The target is a P27 family phage terminase small subunit from Paenibacillaceae.

Target sequence: MAIAVGPTREERIKREFNRLKRLLKELPKEKLQAAEGMIERAAFMAITLKELEEDINWKGTVEMFTQGEMTYERKRPAVEIYNTTMKNYAAACKQLTDLIPGGVPKPEGQDAFQVIMGRK

Starting minibinder sequence: DDDDDDDDEEDDREMEEFFDIPEEFLLRQLRQHPRGSPEYREFRENLQILRELRRSWEAIRRRRQ

Co-folded model of the target and the binder:
């Protein structure tokens, strides 16, 4: 008997992993296989960022912290983790899109050589 | 005529967006923090990163068409 539950974190990461692989399906099989670790890392960070966005939307960027009789505002760790994760995510995405032939504009010779010599 | 559904909502989202981070969240954070605050600066940096990623992906999409 199956109980319907919402997607787990692991299921959401797997869906994002598969989505990213689909977007990169034009890569040669060896390149795609070699990139799977980076794709998995990007998927993990994408889901982590969405979770942190929800957390920050719900709880804000500061929290009240009480120590003894003093209460004061401090920056929630979630914000710093979000910022660090965003930078790592962006780097992973850039590395992945750099694998696509003719992606970011590059010196003409590289793409032209690969098209002319390797098209067959 | 059967090609409309593929071209409209679902295919545009999958083909246009390599990453899945909505910029609306970042824009909301910019409105909620003073422009001189460290939080504003960091969220602005994140927005710039997201927009650079979008531009790079859009350039790839154009070359593939």

All structures and binding outcomes here were computed, and none was measured in an experiment.

Trial 1 made M15S in the starting design, and computed binding stayed about level. Position 15 sat in the binder's first helix, where neither methionine nor serine kept a steady contact with the target, so there was probably little to lose. The starting design remained the template, meaning the best design so far, on which each trial was built and against which it was judged.

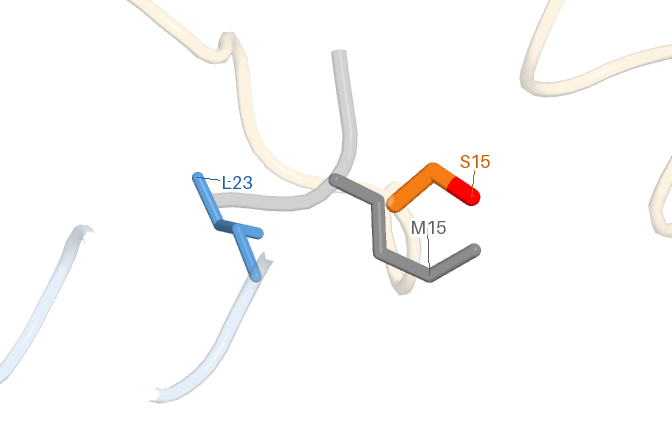
M15S near target L23, with the old side chain in gray, the new one in orange and the target residue in blue. In every panel, a dashed line is a polar contact in that particular model; the text counts only contacts that most of the models share.

In trial 2, F25H was predicted to weaken binding greatly. F25, also in the first helix, had rested against target E53, I56, N57 and Y82. With histidine, the binder could not be placed reliably. A smaller, more polar ring was presumably a poor substitute for phenylalanine against the nonpolar surfaces of target I56 and Y82.

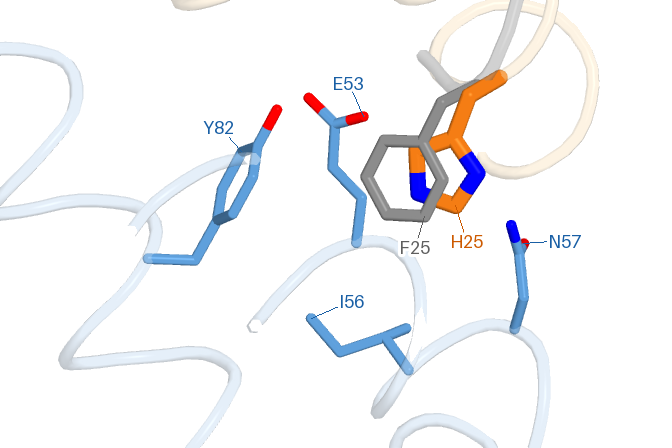
F25H overlaid on the template's pose, with target E53, I56, N57 and Y82.

Trial 3, Q29S+R63K, left predicted affinity essentially unchanged. In the first helix, Q29 had only grazed target I56, N57 and T61, and serine made no lasting contact. Near the end of the second helix, R63 had lain against target G102, whereas lysine met P105. The pose shifted, giving binder E45 a salt bridge to target K87 but separating binder F43 from target Y82. These changes may have offset each other, and neither mutation was kept.

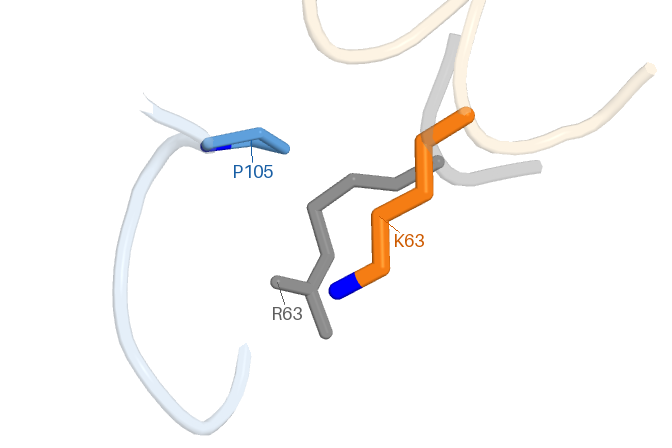
R63K beside target P105, with the old binder overlaid on the new pose.

With I60G in trial 4, computed binding went down sharply. I60 in the second helix had packed against target T97 and I100, and the variant had no dependable binding mode. Glycine both removes the hydrophobic side chain and tends to destabilize helices, so either effect could have been responsible.

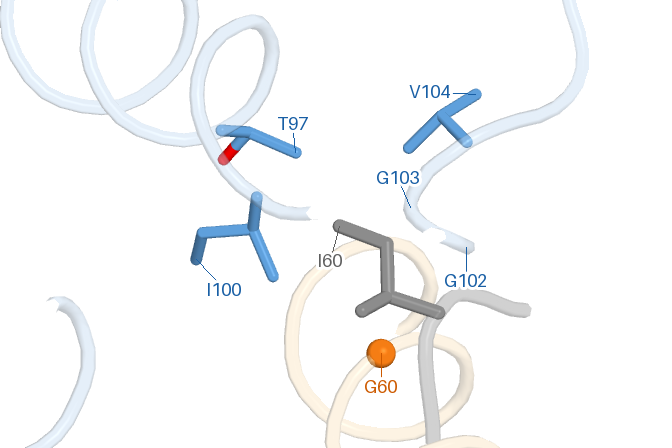
I60G with target T97, I100, G102, G103 and V104.

Trial 5 combined D20S+F25Y and was strongly disfavored by the calculation. D20, in the first helix, had formed a salt bridge with target K50 and a backbone hydrogen bond to Y89, while sitting near the like charge of target E16. The variant's placement was too uncertain to read new contacts. Tyrosine's added hydroxyl may have fitted badly where F25 sat, but the two mutations were not separated.

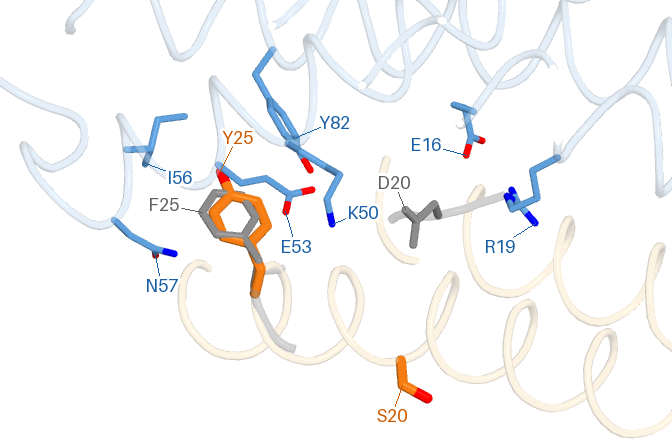
D20S+F25Y overlaid on the template's pose, with target E16, R19, K50, E53, I56, N57 and Y82.

F25S, in trial 6, decreased predicted affinity by a large margin. No trustworthy complex emerged. Serine is much too small to cover the surface that phenylalanine had occupied, and together with the histidine result this suggested a need for nonpolar bulk.

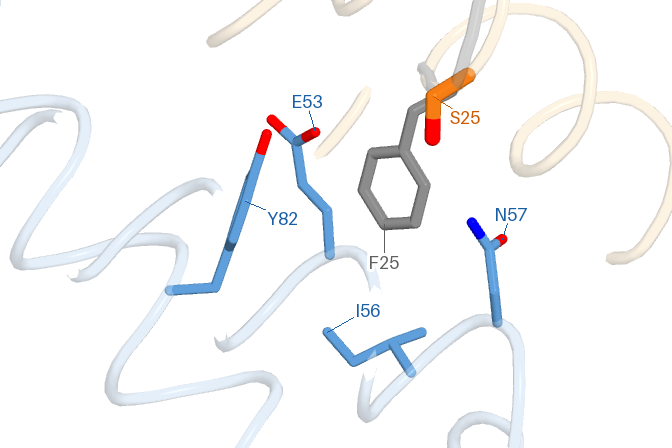
F25S superimposed on the template's pose, with target E53, I56, N57 and Y82.

Trial 7, F25L+Q29H, was far inferior by the score. Leucine still touched target E53, I56 and N57 but no longer reached Y82, while the new histidine leaned on target T61. Binder L26 also lost target Y82, and binder H33, in the loop between the helices, lost its hydrogen bond and packing with T61. Hydrophobicity alone may have been insufficient at position 25, or H29 may have displaced H33.

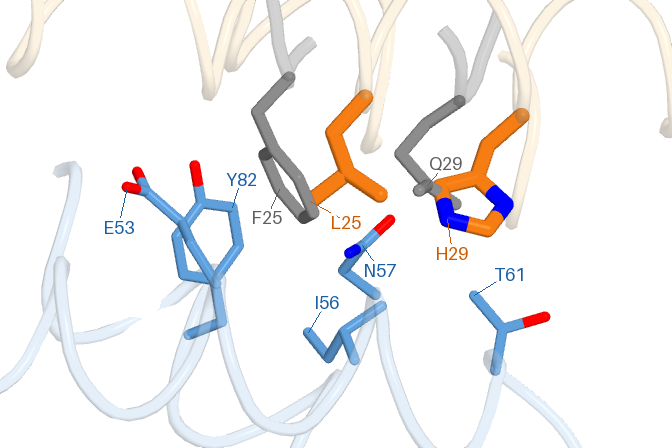
F25L+Q29H with target E53, I56, N57, T61 and Y82.

In trial 8, I49W+I60F was predicted to weaken binding. I49 in the second helix had only brushed target K87 and A90, whereas tryptophan packed against both and against M86. Phenylalanine at position 60 kept target I100 but exchanged T97 for L23. The added contact did not explain the decline, though one or both rings may have been too bulky to sit comfortably.

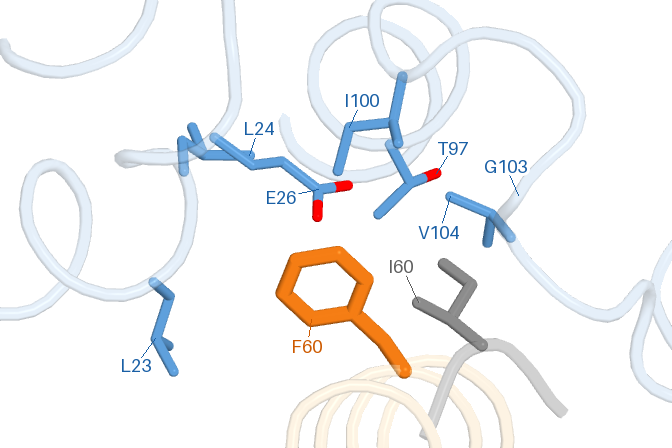
I60F with target L23, L24, E26, T97, I100, G103 and V104.

Trial 9 introduced D20L+N46P, and computed binding went down. Leucine gave up the aspartate's bonds to target K50 and Y89 without finding a steady partner. In the second helix, N46 had hydrogen-bonded to target N83 and touched M86; proline lay against Y82, N83 and M86 but lacked that bond. Lost polar contacts and proline's tendency to disrupt a helix were both plausible causes.

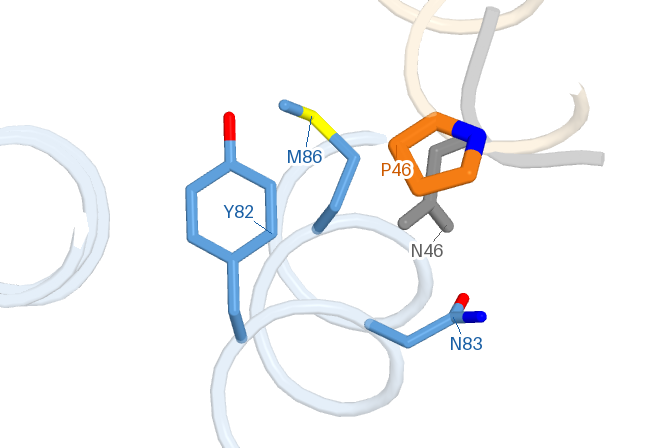
N46P with target Y82, N83 and M86.

The pair E42H+R64W in trial 10 was disfavored by the calculation. Both sites lay in the second helix. Histidine preserved the glutamate's hydrogen bond and packing with target N83 but lost its salt bridge to K75. R64 had scarcely reached target L23, while tryptophan hydrogen-bonded to that residue's backbone and rested on target E26. These exchanges did not reveal which mutation was costly.

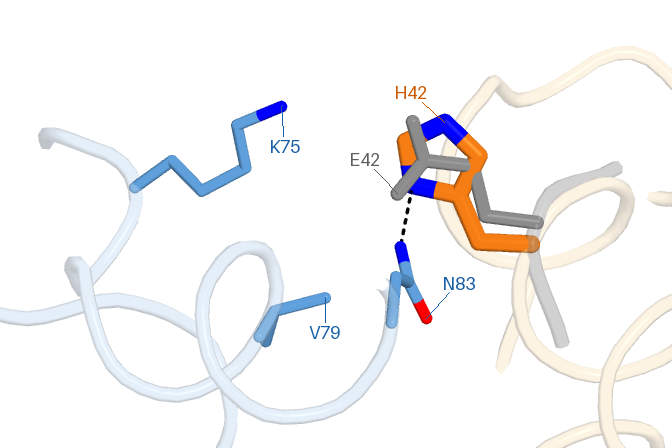
E42H with target K75, V79 and N83.

For F25Y+R63E in trial 11, predicted affinity decreased steeply. The template's contacts at these sites had been the patch around target Y82 and the loop residue G102, respectively, but the variant could not be positioned with confidence. The resemblance to trial 5 pointed toward the tyrosine, although the charge reversal could have contributed.

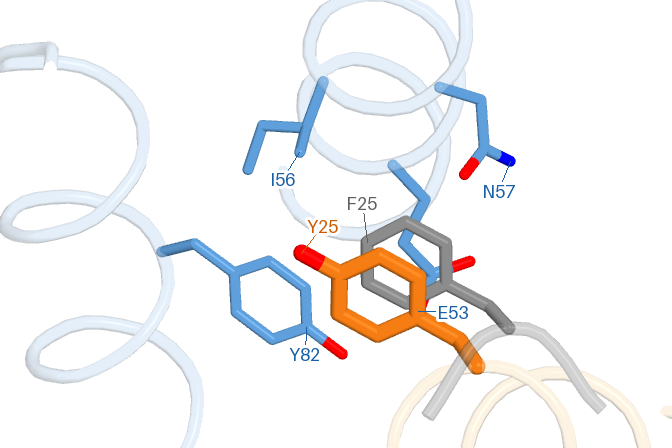
F25Y with target E53, I56, N57 and Y82.

Trial 12, E14R+F25Y, also sent computed binding far down. E14 in the first helix had made only glancing contact with target R19 and R22, and the new complex was again uncertain. F25Y was never tested alone, but the same result with three different partners suggested that its site tolerated the hydroxyl poorly.

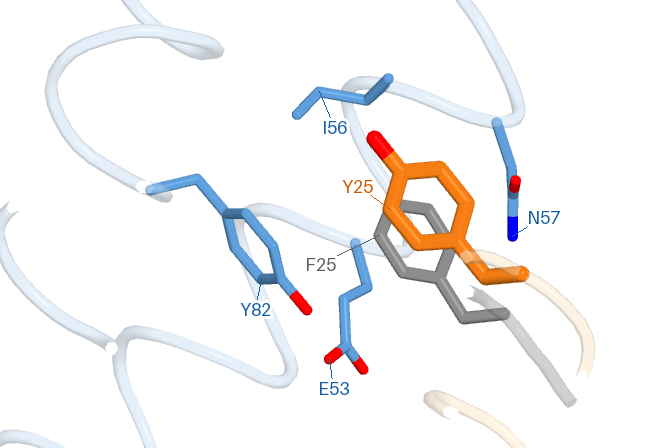
F25Y shown among target E53, I56, N57 and Y82.

In trial 13, D20G was predicted to strengthen binding. Glycine kept the backbone hydrogen bond to target Y89, replaced the K50 salt bridge with another backbone hydrogen bond, and removed the negative charge near target E16. Neighboring binder I21 gained packing against target A46 and K50, although binder E42 lost its packing against target N83. Leucine had also removed the charge in trial 9, but without keeping any backbone bond, so the benefit may have combined relief of repulsion with a close backbone approach. The D20G variant became the template.

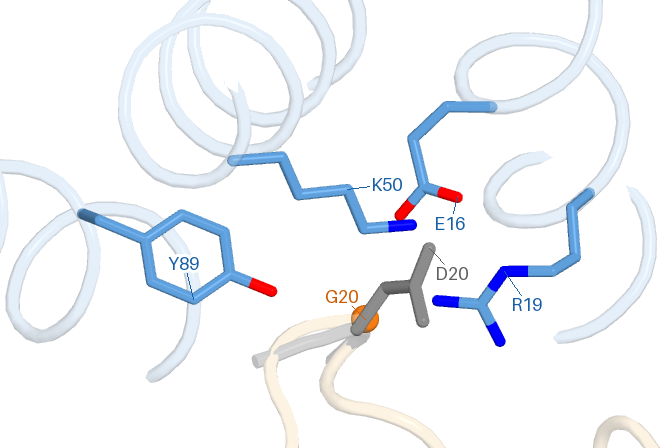
D20G with target E16, R19, K50 and Y89.

Trial 14 added E24A+I60V, and predicted affinity increased. Position 24 in the first helix had no stable target contact before or after. Valine at position 60 kept target I100, left T97 and reached L23 and V104. The pose shifted: binder E17 gained a salt bridge to target K50, while binder E17 and F18 lost their backbone hydrogen bonds to target R19. Valine may have suited this hydrophobic patch, and alanine may have supported the helix, but neither could be credited alone. Both joined D20G in the template.

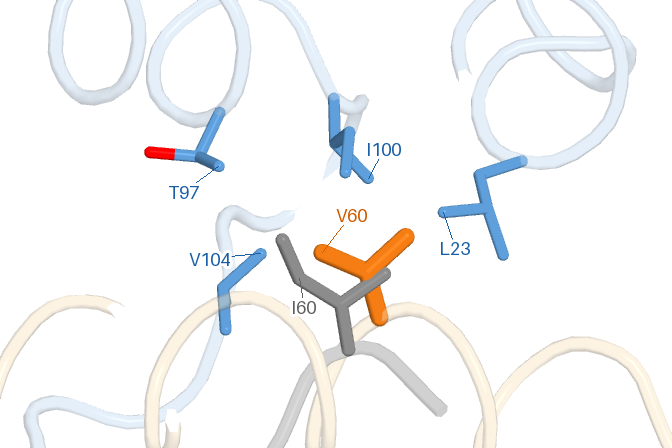
I60V with target L23, T97, I100 and V104, the old binder overlaid on the new pose.

P22A+E42Q, in trial 15, was superior by the score. P22 in the first helix had packed against target E53, which alanine only skimmed. Glutamine retained the hydrogen bond and packing with target N83 but gave up the K75 salt bridge, so that bridge appeared dispensable. Elsewhere, binder D11 gained contact with target R19 and binder F18 with target Y89, while binder E17 let go of target K50. The contacts at the mutated sites did not explain the gain; replacing proline may have let the helix settle better. Both mutations were carried forward.

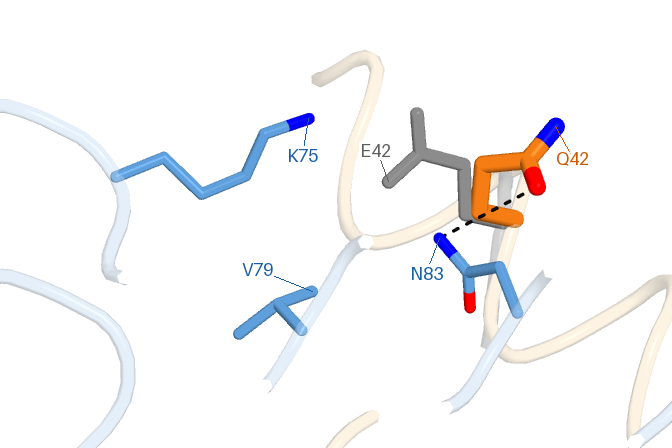
E42Q with target K75, V79 and N83.

Trial 16 tested R55M+R63Y, and computed binding hardly moved. In the second helix, methionine packed against target P107, which R55 had only just reached. In this template, R63 formed a salt bridge with target E26, touched I100 and G103, and hydrogen-bonded to the G103 backbone. Tyrosine instead lay against target E26, I100 and P101. Exchanging polar bonds for packing seemed an even trade, and the template was retained.

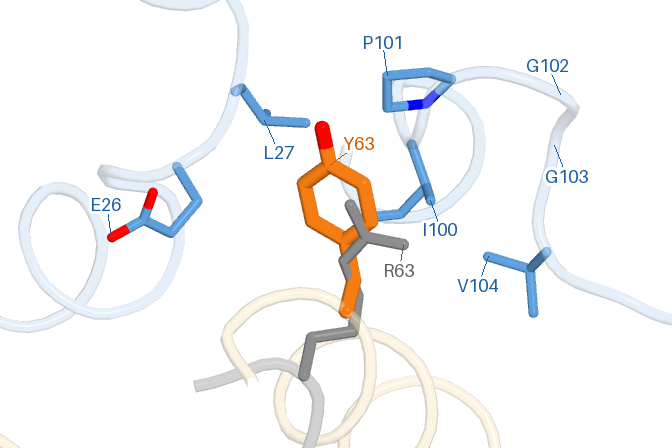
R63Y with target E26, L27, I100, P101, G102, G103 and V104.

In trial 17, D11Q+E39R decreased predicted affinity. D11 in the first helix had touched target R19 and formed a salt bridge with R22; glutamine touched both but could not pair charges. E39 in the second helix had lightly contacted target K75, whereas arginine packed against it and hydrogen-bonded to target T61. The lost salt bridge or the new positive charge beside a lysine could have been the cost, and the pair was dropped.

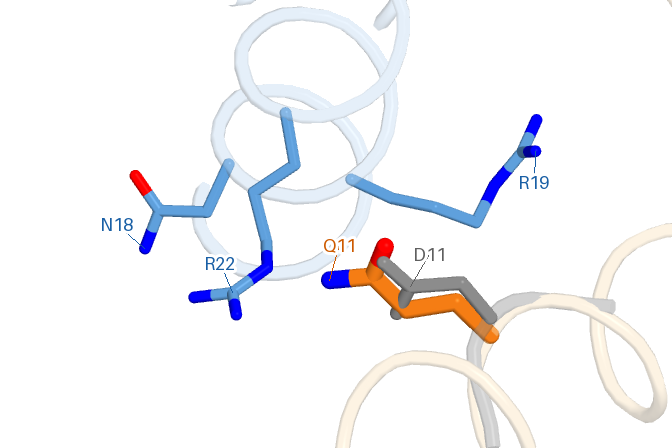
D11Q with target N18, R19 and R22.

The best design overall came from trial 15. It carried D20G+P22A+E24A+E42Q+I60V and was far superior to the starting design by the score.

Final sequence: DDDDDDDDEEDDREMEEFFGIAEAFLLRQLRQHPRGSPEYRQFRENLQILRELRRSWEAVRRRRQ

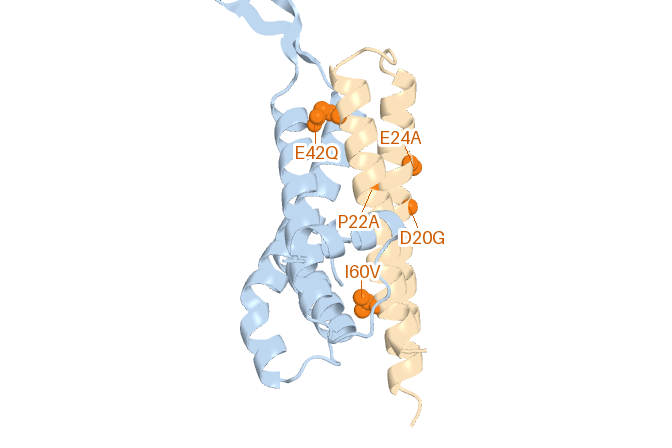
The whole final complex, with the target in pale blue, the binder in pale orange and the side chains that differ from the start as orange spheres.

Against this target, the predictions most clearly favored phenylalanine at binder position 25, covering target E53, I56, N57 and Y82. Histidine and serine were strongly disfavored there, as was every pair containing tyrosine or leucine at that site. Around it in the final model, binder L26 touched target Y82, and binder R28 and H33 hydrogen-bonded to target N57 and T61, respectively. Binder F18, I49, L53 and W57 supplied further hydrophobic packing, with W57 spanning target L20, L23, L24, C93 and T97, though of those four only I49 was ever mutated.

The calculation also favored glycine over aspartate at binder position 20 and a medium-sized, branched hydrophobic residue at 60, facing target L23 and I100. On the less direct evidence of paired mutations, it favored alanine at 22 and 24, amides at 42 and 46 to hydrogen-bond with target N83, and an acidic residue at 11 beside target R22. Binder positions 15, 55 and 63 appeared more tolerant. The predictions argued against glycine at 60 and, more tentatively, against proline at 46 or large aromatics at 49 and 60 together.